# Varying a minibinder against a Hymenobacter DUF4878 protein

Our target was a DUF4878 domain-containing protein from Hymenobacter. The site on it was a patch of helices and their connecting loops, and against it lay the strands of a 79-residue minibinder.

Here is the target sequence: MMTKCACVVMLVLLGHAFPSFGQAPSPQETEVAQAWHRLLKQLETGSLAASKELMTDTAFASLMQGVKPTAYGEALRRFAVLYQQEPLRVRLLSPTEAALEVGRLDLEAGYYPSGFRIEYRAGKWQLVAYYPSK

And here is the starting binder: SEEKAERLYREGLRVLEEEYGVDVSKLERLFSVGVSLQVYYVEHNGDEFYVDIYYDEDSDELAGEVYRNEEEVFERRLR

This is the structural model for those sequences.
Amino acid sequence: MMTKCACVVMLVLLGHAFPSFGQAPSPQETEVAQAWHRLLKQLETGSLAASKELMTDTAFASLMQGVKPTAYGEALRRFAVLYQQEPLRVRLLSPTEAALEVGRLDLEAGYYPSGFRIEYRAGKWQLVAYYPSK
Amino acid sequence: SEEKAERLYREGLRVLEEEYGVDVSKLERLFSVGVSLQVYYVEHNGDEFYVDIYYDEDSDELAGEVYRNEEEVFERRLR
Repeated sequence: MMTKCACVVMLVLLGHAFPSFGQAPSPQETEVAQAWHRLLKQLETGSLAASKELMTDTAFASLMQGVKPTAYGEALRRFAVLYQQEPLRVRLLSPTEAALEVGRLDLEAGYYPSGFRIEYRAGKWQLVAYYPSK
Repeated sequence: SEEKAERLYREGLRVLEEEYGVDVSKLERLFSVGVSLQVYYVEHNGDEFYVDIYYDEDSDELAGEVYRNEEEVFERRLR
């Protein structure tokens, strides 16, 4: 009587799906998108004190280019409102770093989304770079 | 210059202490990019105070401003 070893079809499980176009966002991408919207909601208050933990000095300076101190809070609020309603695409660069594209993309019309970099630091996601569209 | 920024900062602290009785040892620096942009904050008796230092490219001046609850209460400019 011959005993066959069950060949575990675990080799099929090794066929991890390569990234496919048009797939639903991963749990990590969803987490990042939620963190982005929470960040925008906090900026909507226009509070500079609350914003210290939400962005780096460099990101703040980029956001405030051409803005005088009397308008810093308004600039935060306008930034939050502007981008909260725009389409968001998330690209994970590492477990702690993501690139974001926010806004319309229409290559024929020459519309490009705004770019952001966010990083996970000290238990939260922070804005570290801001690249506005034209 | 660093000397001008330091002067504006000290003048802002004087306003907080002398006009509002603020304990300036509690001042927190929120943002700092060289001498061209600095933001300081303290809460005192329910008011939010800011000391802002910035370079005004239009006038080529370094400015120091103090805000109380979004109202400017002091401004000094140095060329």

Everything that follows, the structures as well as each rise or fall in binding, was computed, and none of it was checked by experiment.

Let us get our bearings. The binder's first strand ran along target Lys52 and Asp57, making backbone hydrogen bonds to both. Its second strand faced target Ala49, Phe60 and Ala61, while the third reached from target Leu48 to a loop bearing Lys68, Pro69 and Thr70, which the fourth strand also met. Each trial made one change to the best design so far, which I will call the baseline.

## Trial 1: E65Y

With E65Y, predicted binding to the target was enhanced. On the binder's fourth strand, Glu65 had only grazed target Pro69, whereas the tyrosine rested against it. Binder Val33 also gained a contact with target Ala61. Aromatic rings pair well with proline rings, which probably accounted for the gain. This variant became the baseline.

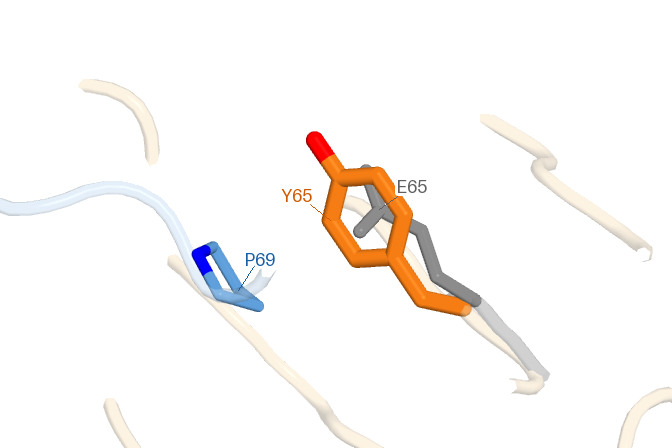
E65Y beside target Pro69, with the old side chain in gray, the new one in orange and the target in blue. These views use one predicted model apiece and draw its polar contacts as dashes; only those that persist from model to model count as bonds in the text.

## Trial 2: S32D

When S32D was introduced, the modelled complex was weaker. This first-strand position kept its backbone hydrogen bond to target Asp57, but contacts shifted elsewhere, with binder Tyr54 leaving target Lys68, for example. A plausible cause was repulsion between the new carboxylate and Asp57. The baseline kept Ser32.

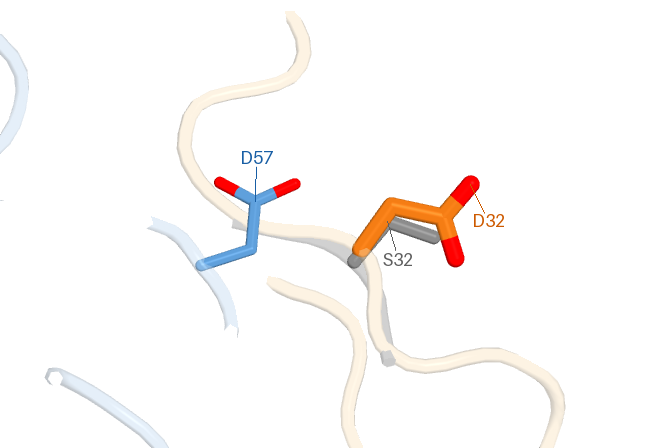
S32D beside target Asp57.

## Trial 3: D52M

D52M appeared to improve computed binding. On the third strand, Asp52 had touched target Pro69. Methionine kept that contact and also reached target Tyr72, which binder Val39 no longer met. A flexible, nonpolar chain likely suited these rings better than a charge that prefers water. Met52 joined Tyr65 in the baseline.

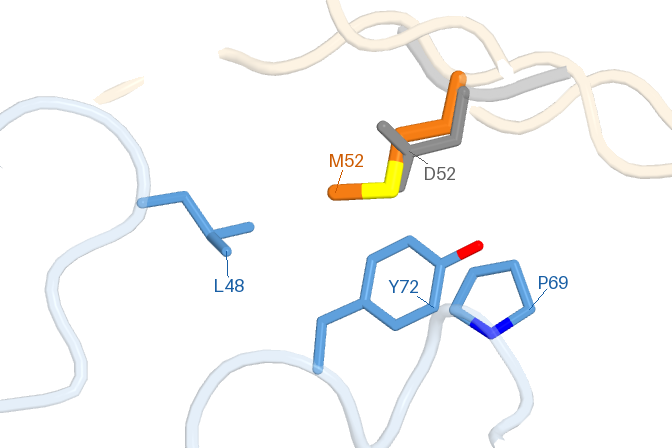
D52M among target Leu48, Pro69 and Tyr72.

## Trial 4: Y54F

In the Y54F mutant, predicted binding was preserved. Phenylalanine lay against target Lys68 and Pro69 just as the third-strand tyrosine had, suggesting that the hydroxyl added little. The baseline kept Tyr54.

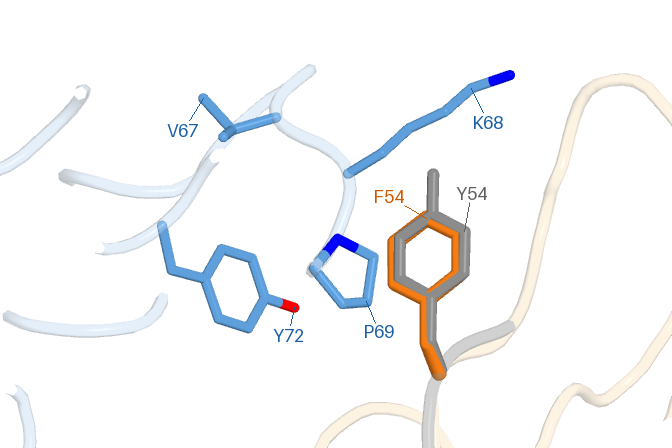
Y54F with target Val67, Lys68, Pro69 and Tyr72.

## Trial 5: D58S

With D58S in place, the modelled complex was about as tight as before. This position sat in a binder loop, where neither aspartate nor serine made lasting contact with the target, so there was presumably little to gain or lose. The change was not carried forward.

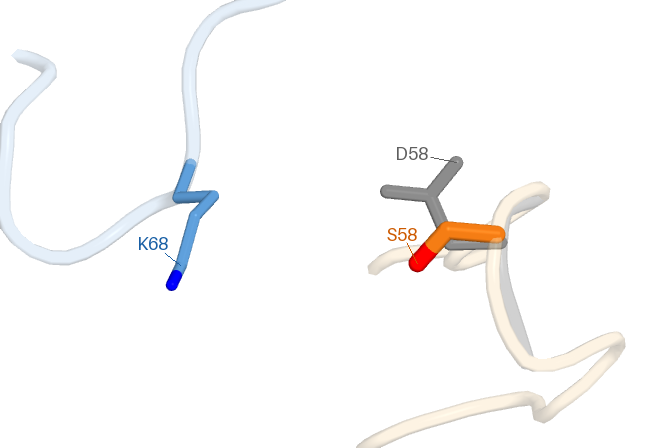
D58S shown with target Lys68.

## Trial 6: E28W

E28W appeared to impair predicted binding severely. On the first strand, Glu28 had leaned on target Lys52 and formed a salt bridge with it. The tryptophan variant could not be placed reliably on the target, so we had no new contacts to read. The bulky ring may have been hard to accommodate, but that remained a guess. Glu28 stayed.

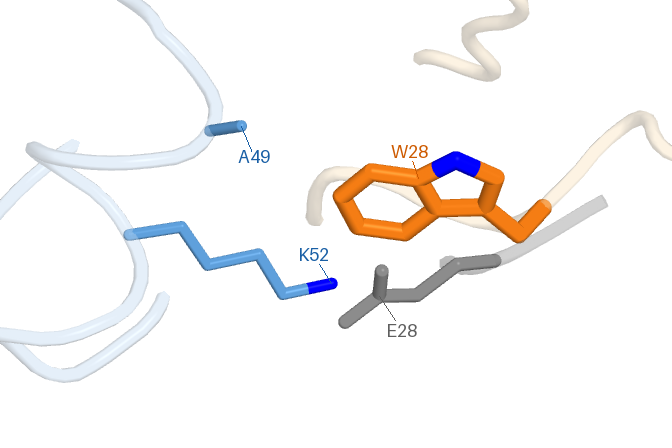
E28W with target Ala49 and Lys52.

## Trial 7: V33S

For the V33S mutant, computed binding was essentially preserved. Val33, on the first strand, had touched target Asp57 and Ala61. Serine only brushed Ala61, and binder Leu37 lost its own contact with that alanine. These contacts apparently counted for little, and the baseline was unchanged.

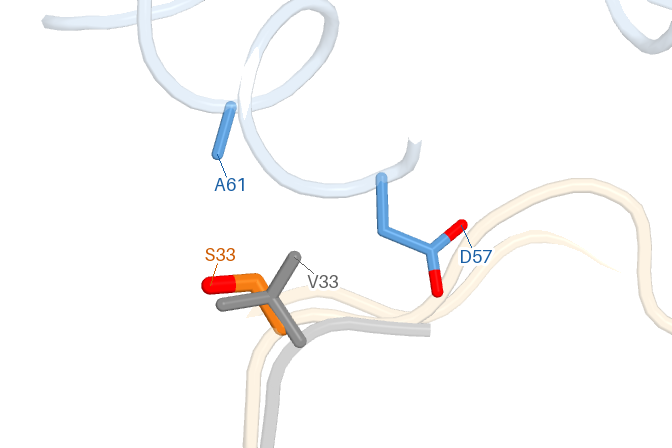
V33S near target Asp57 and Ala61.

## Trial 8: L37W

When L37W was introduced, the predicted complex was weaker. Like the second-strand leucine, tryptophan met target Phe60 and Ala61, and it added a hydrogen bond to target Tyr72. But binder Val39 came away from Phe60, and binder Glu28 lost its salt bridge. The larger ring may have disturbed its neighbors by more than the new bond could repay. Leu37 was retained.

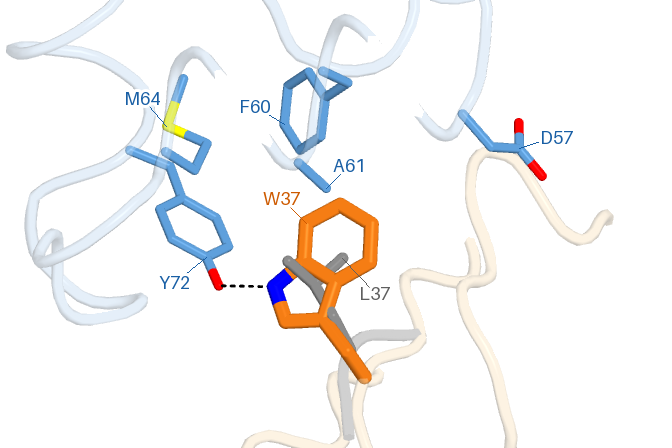
L37W among target Asp57, Phe60, Ala61, Met64 and Tyr72.

## Trial 9: F31M

F31M appeared to impair modelled binding greatly. From the first strand, Phe31 had nestled among target Ser51, Lys52, Met55 and Phe60. Methionine held on to Lys52 and Phe60 but let go of Ser51 and Met55, and binder Glu28 parted from Lys52. New contacts elsewhere did not compensate. I would infer that a broad, rigid ring filled this hollow better than a slender chain. Phe31 remained.

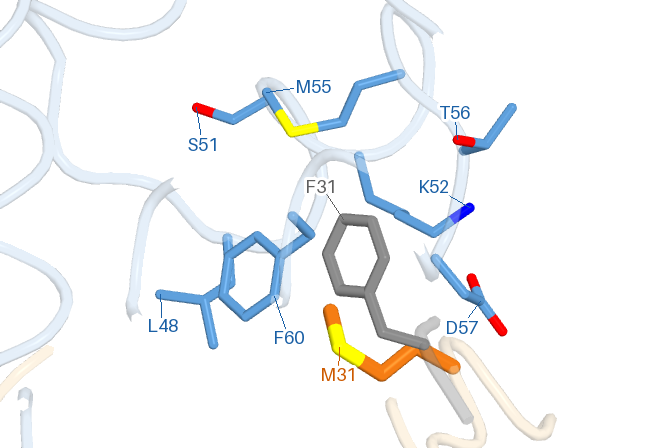
F31M with surrounding target residues, including Ser51, Lys52, Met55 and Phe60.

## Trial 10: Y50F

In the Y50F mutant, predicted binding was sharply diminished. Tyr50, on the third strand, had rested against target Leu48, and the variant gave no trustworthy arrangement of the complex. It would be tempting to blame the missing hydroxyl, which had bonded to the backbone of target Ala49 in the starting design. That bond was absent from this baseline, however, so the contacts did not explain the loss. Tyr50 stayed.

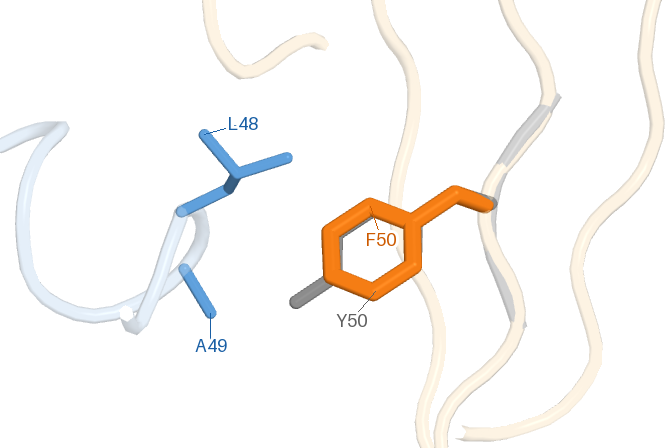
Y50F laid onto the earlier design's pose, with target Leu48 and Ala49.

## Trial 11: Y54Q

Once Y54Q was introduced, the computed complex was weaker. Glutamine still touched target Pro69 and made hydrogen bonds to target Tyr72 and the backbone of Val67. Yet it gave up the tyrosine's contact with target Lys68, and binder Glu28 lost its salt bridge. Polar bonds seemed a poor substitute for a ring lying along this loop, and the change was dropped.

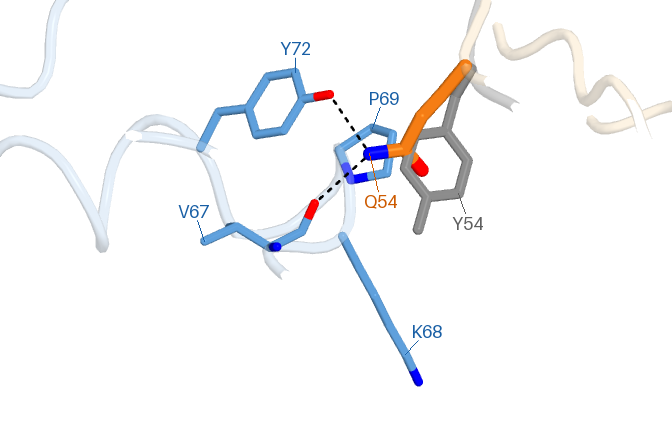
Y54Q with target Val67, Lys68, Pro69 and Tyr72.

## Trial 12: Y54M

Y54M appeared to impair predicted binding. Methionine met target Pro69 but not Lys68, so nonpolar character alone was apparently insufficient. Recall that phenylalanine had preserved these contacts at no predicted cost. Together, the variants suggested that position 54 needed an aromatic ring, and the baseline kept its tyrosine.

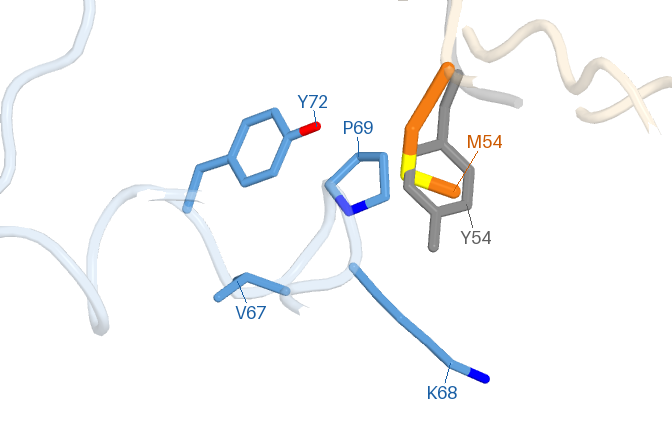
Y54M with target Val67, Lys68, Pro69 and Tyr72.

## Trial 13: Y65E

With Y65E, computed binding was greatly diminished. Restoring the starting glutamate left only a glancing contact with target Pro69. Elsewhere, binder Tyr54 left target Lys68, binder Val39 left target Phe60, and the salt bridge to target Lys52 disappeared. The ring may therefore have helped seat the wider interface. Tyr65 stayed.

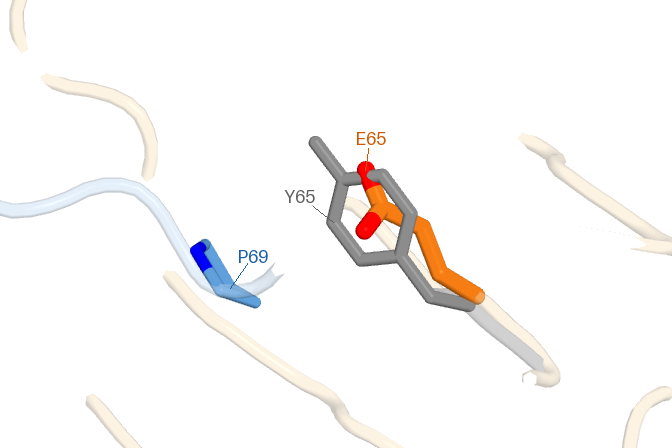
Y65E beside target Pro69.

## Trial 14: Y41V

When Y41V was introduced, the modelled complex was weaker. Tyr41 had reached from the second strand to target Ala49, whereas valine found no lasting partner, probably because it was too short. Binder Glu28 also lost its hold on target Lys52. The baseline kept Tyr41.

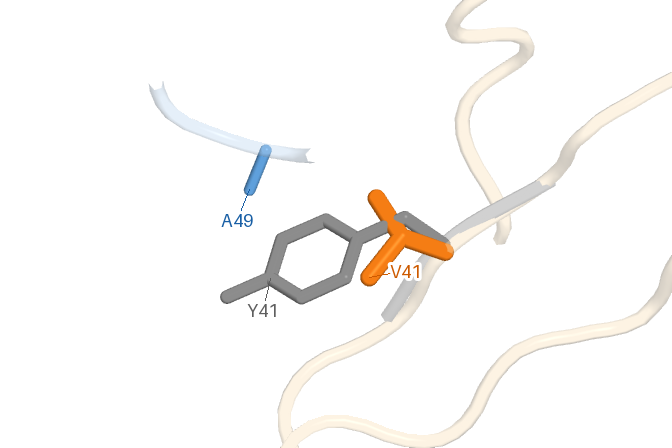
Y41V beside target Ala49.

## Trial 15: Y50S

Y50S appeared to have no real effect on predicted binding. Serine gave up the contact with target Leu48 and made no steady replacement, while binder Val39 regained target Tyr72. Notice that removing the whole ring was tolerated, although removing just the hydroxyl had not been. Perhaps the position preferred a polar group, but the contacts did not settle it. The baseline was unchanged.

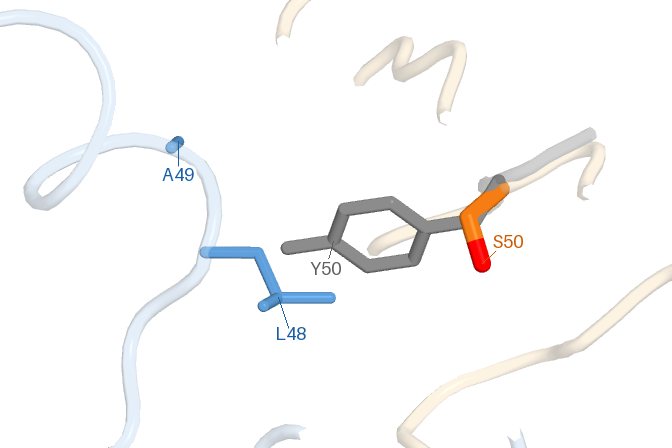
Y50S with target Leu48 and Ala49.

## Trial 16: L30V

In the L30V mutant, modelled binding was preserved. The shorter first-strand side chain lost target Leu48 but still touched Ala49 and Lys52, so a smaller nonpolar residue seemed sufficient. Leu30 remained in the baseline.

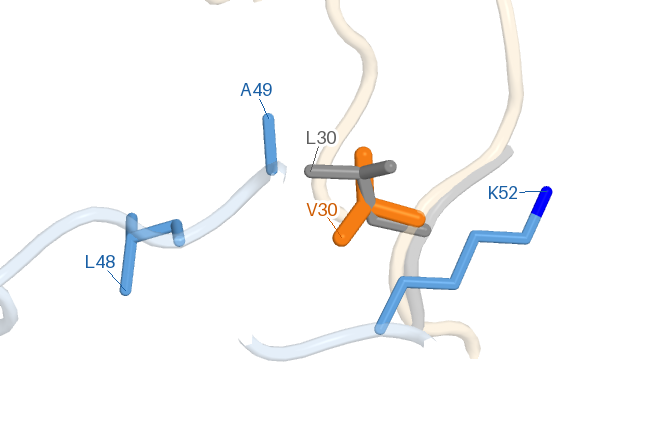
L30V with target Leu48, Ala49 and Lys52.

## Trial 17: Y67L

When Y67L was introduced, the predicted complex was tighter. On the fourth strand, Tyr67 had touched target Pro69 and Thr70 and hydrogen-bonded to the Thr70 backbone. Leucine kept only the nonpolar contact with Thr70, but binder Tyr65 and Glu72 now met that threonine too. The smaller residue may have let its neighbors settle closer, even though binder Arg77 came near the like charge of target Lys68. Leu67 entered the baseline.

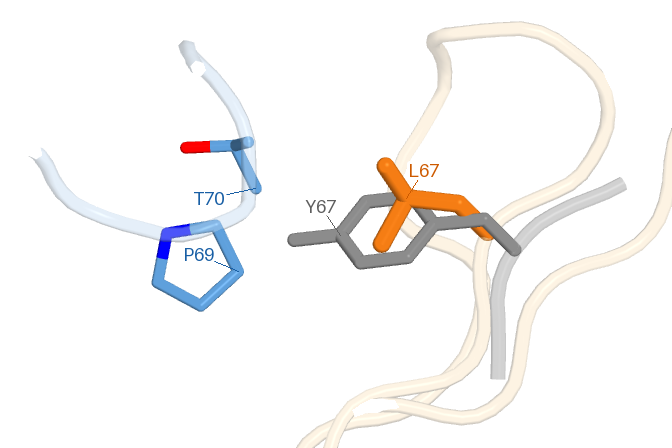
Y67L beside target Pro69 and Thr70.

## Trial 18: F31L

F31L appeared to impair computed binding. Like methionine before it, leucine touched target Lys52 and Phe60 but missed Ser51 and Met55. Among other shifts, binder Val39 left target Phe60. Again, an aliphatic chain seemed unable to fill the space the ring had occupied, and Phe31 was kept.

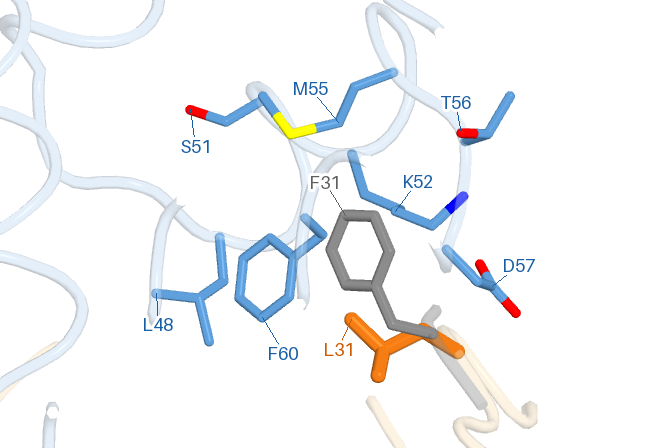
F31L with surrounding target residues, including Ser51, Lys52, Met55 and Phe60.

## Trial 19: E28I

With E28I, predicted binding was preserved. In this baseline Glu28 touched target Lys52 without a salt bridge, and isoleucine made no persistent contact at all. Glutamate thus seemed dispensable here, hinting that tryptophan's earlier trouble involved more than a lost charge. The change was not adopted.

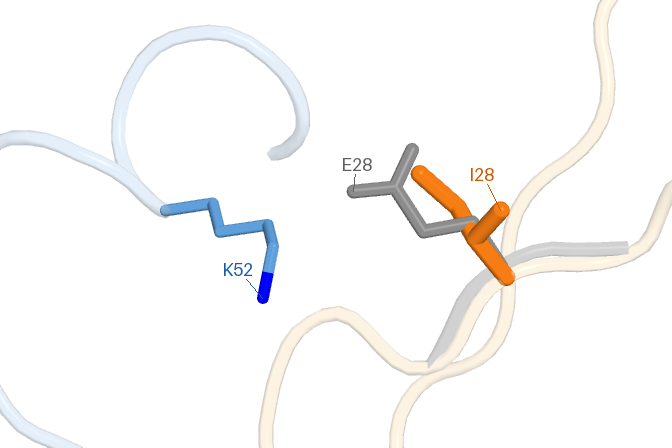
E28I beside target Lys52.

## The resulting design: D52M/E65Y/Y67L

The best design of the series carried D52M/E65Y/Y67L. Its predicted binding was far better than that of the start, and its interface was modelled with confidence. That interface also included a salt bridge between binder Glu70 and target Arg77.

Here is its sequence: SEEKAERLYREGLRVLEEEYGVDVSKLERLFSVGVSLQVYYVEHNGDEFYVMIYYDEDSDELAGYVLRNEEEVFERRLR

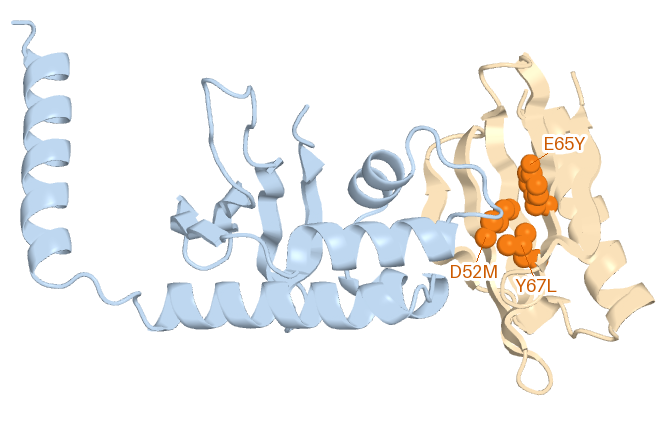
The whole final complex, with the target in pale blue, the binder in pale orange and the D52M/E65Y/Y67L side chains as orange spheres.

So what did this target want from a binder? On the helical side, the predictions favored phenylalanine at binder position 31, set among target Ser51, Lys52, Met55 and Phe60 and flanked by backbone hydrogen bonds. Nearby, they preferred leucine to the bulkier tryptophan at 37, and tyrosine to the shorter valine at 41. Around the target's Pro69 loop, they favored aromatic rings at binder positions 54 and 65, a flexible nonpolar methionine at 52 and a compact leucine at 67.

They disfavored acidic residues at binder positions 32, 52 and 65, the loss of the ring at 31 or 54, tryptophan at 28 and, for reasons that stayed unclear, phenylalanine at 50. They tolerated isoleucine at 28, valine at 30 and serine at 33, 50 or 58. Overall, the predictions favored well-fitted rings and nonpolar side chains over additional side-chain hydrogen bonds.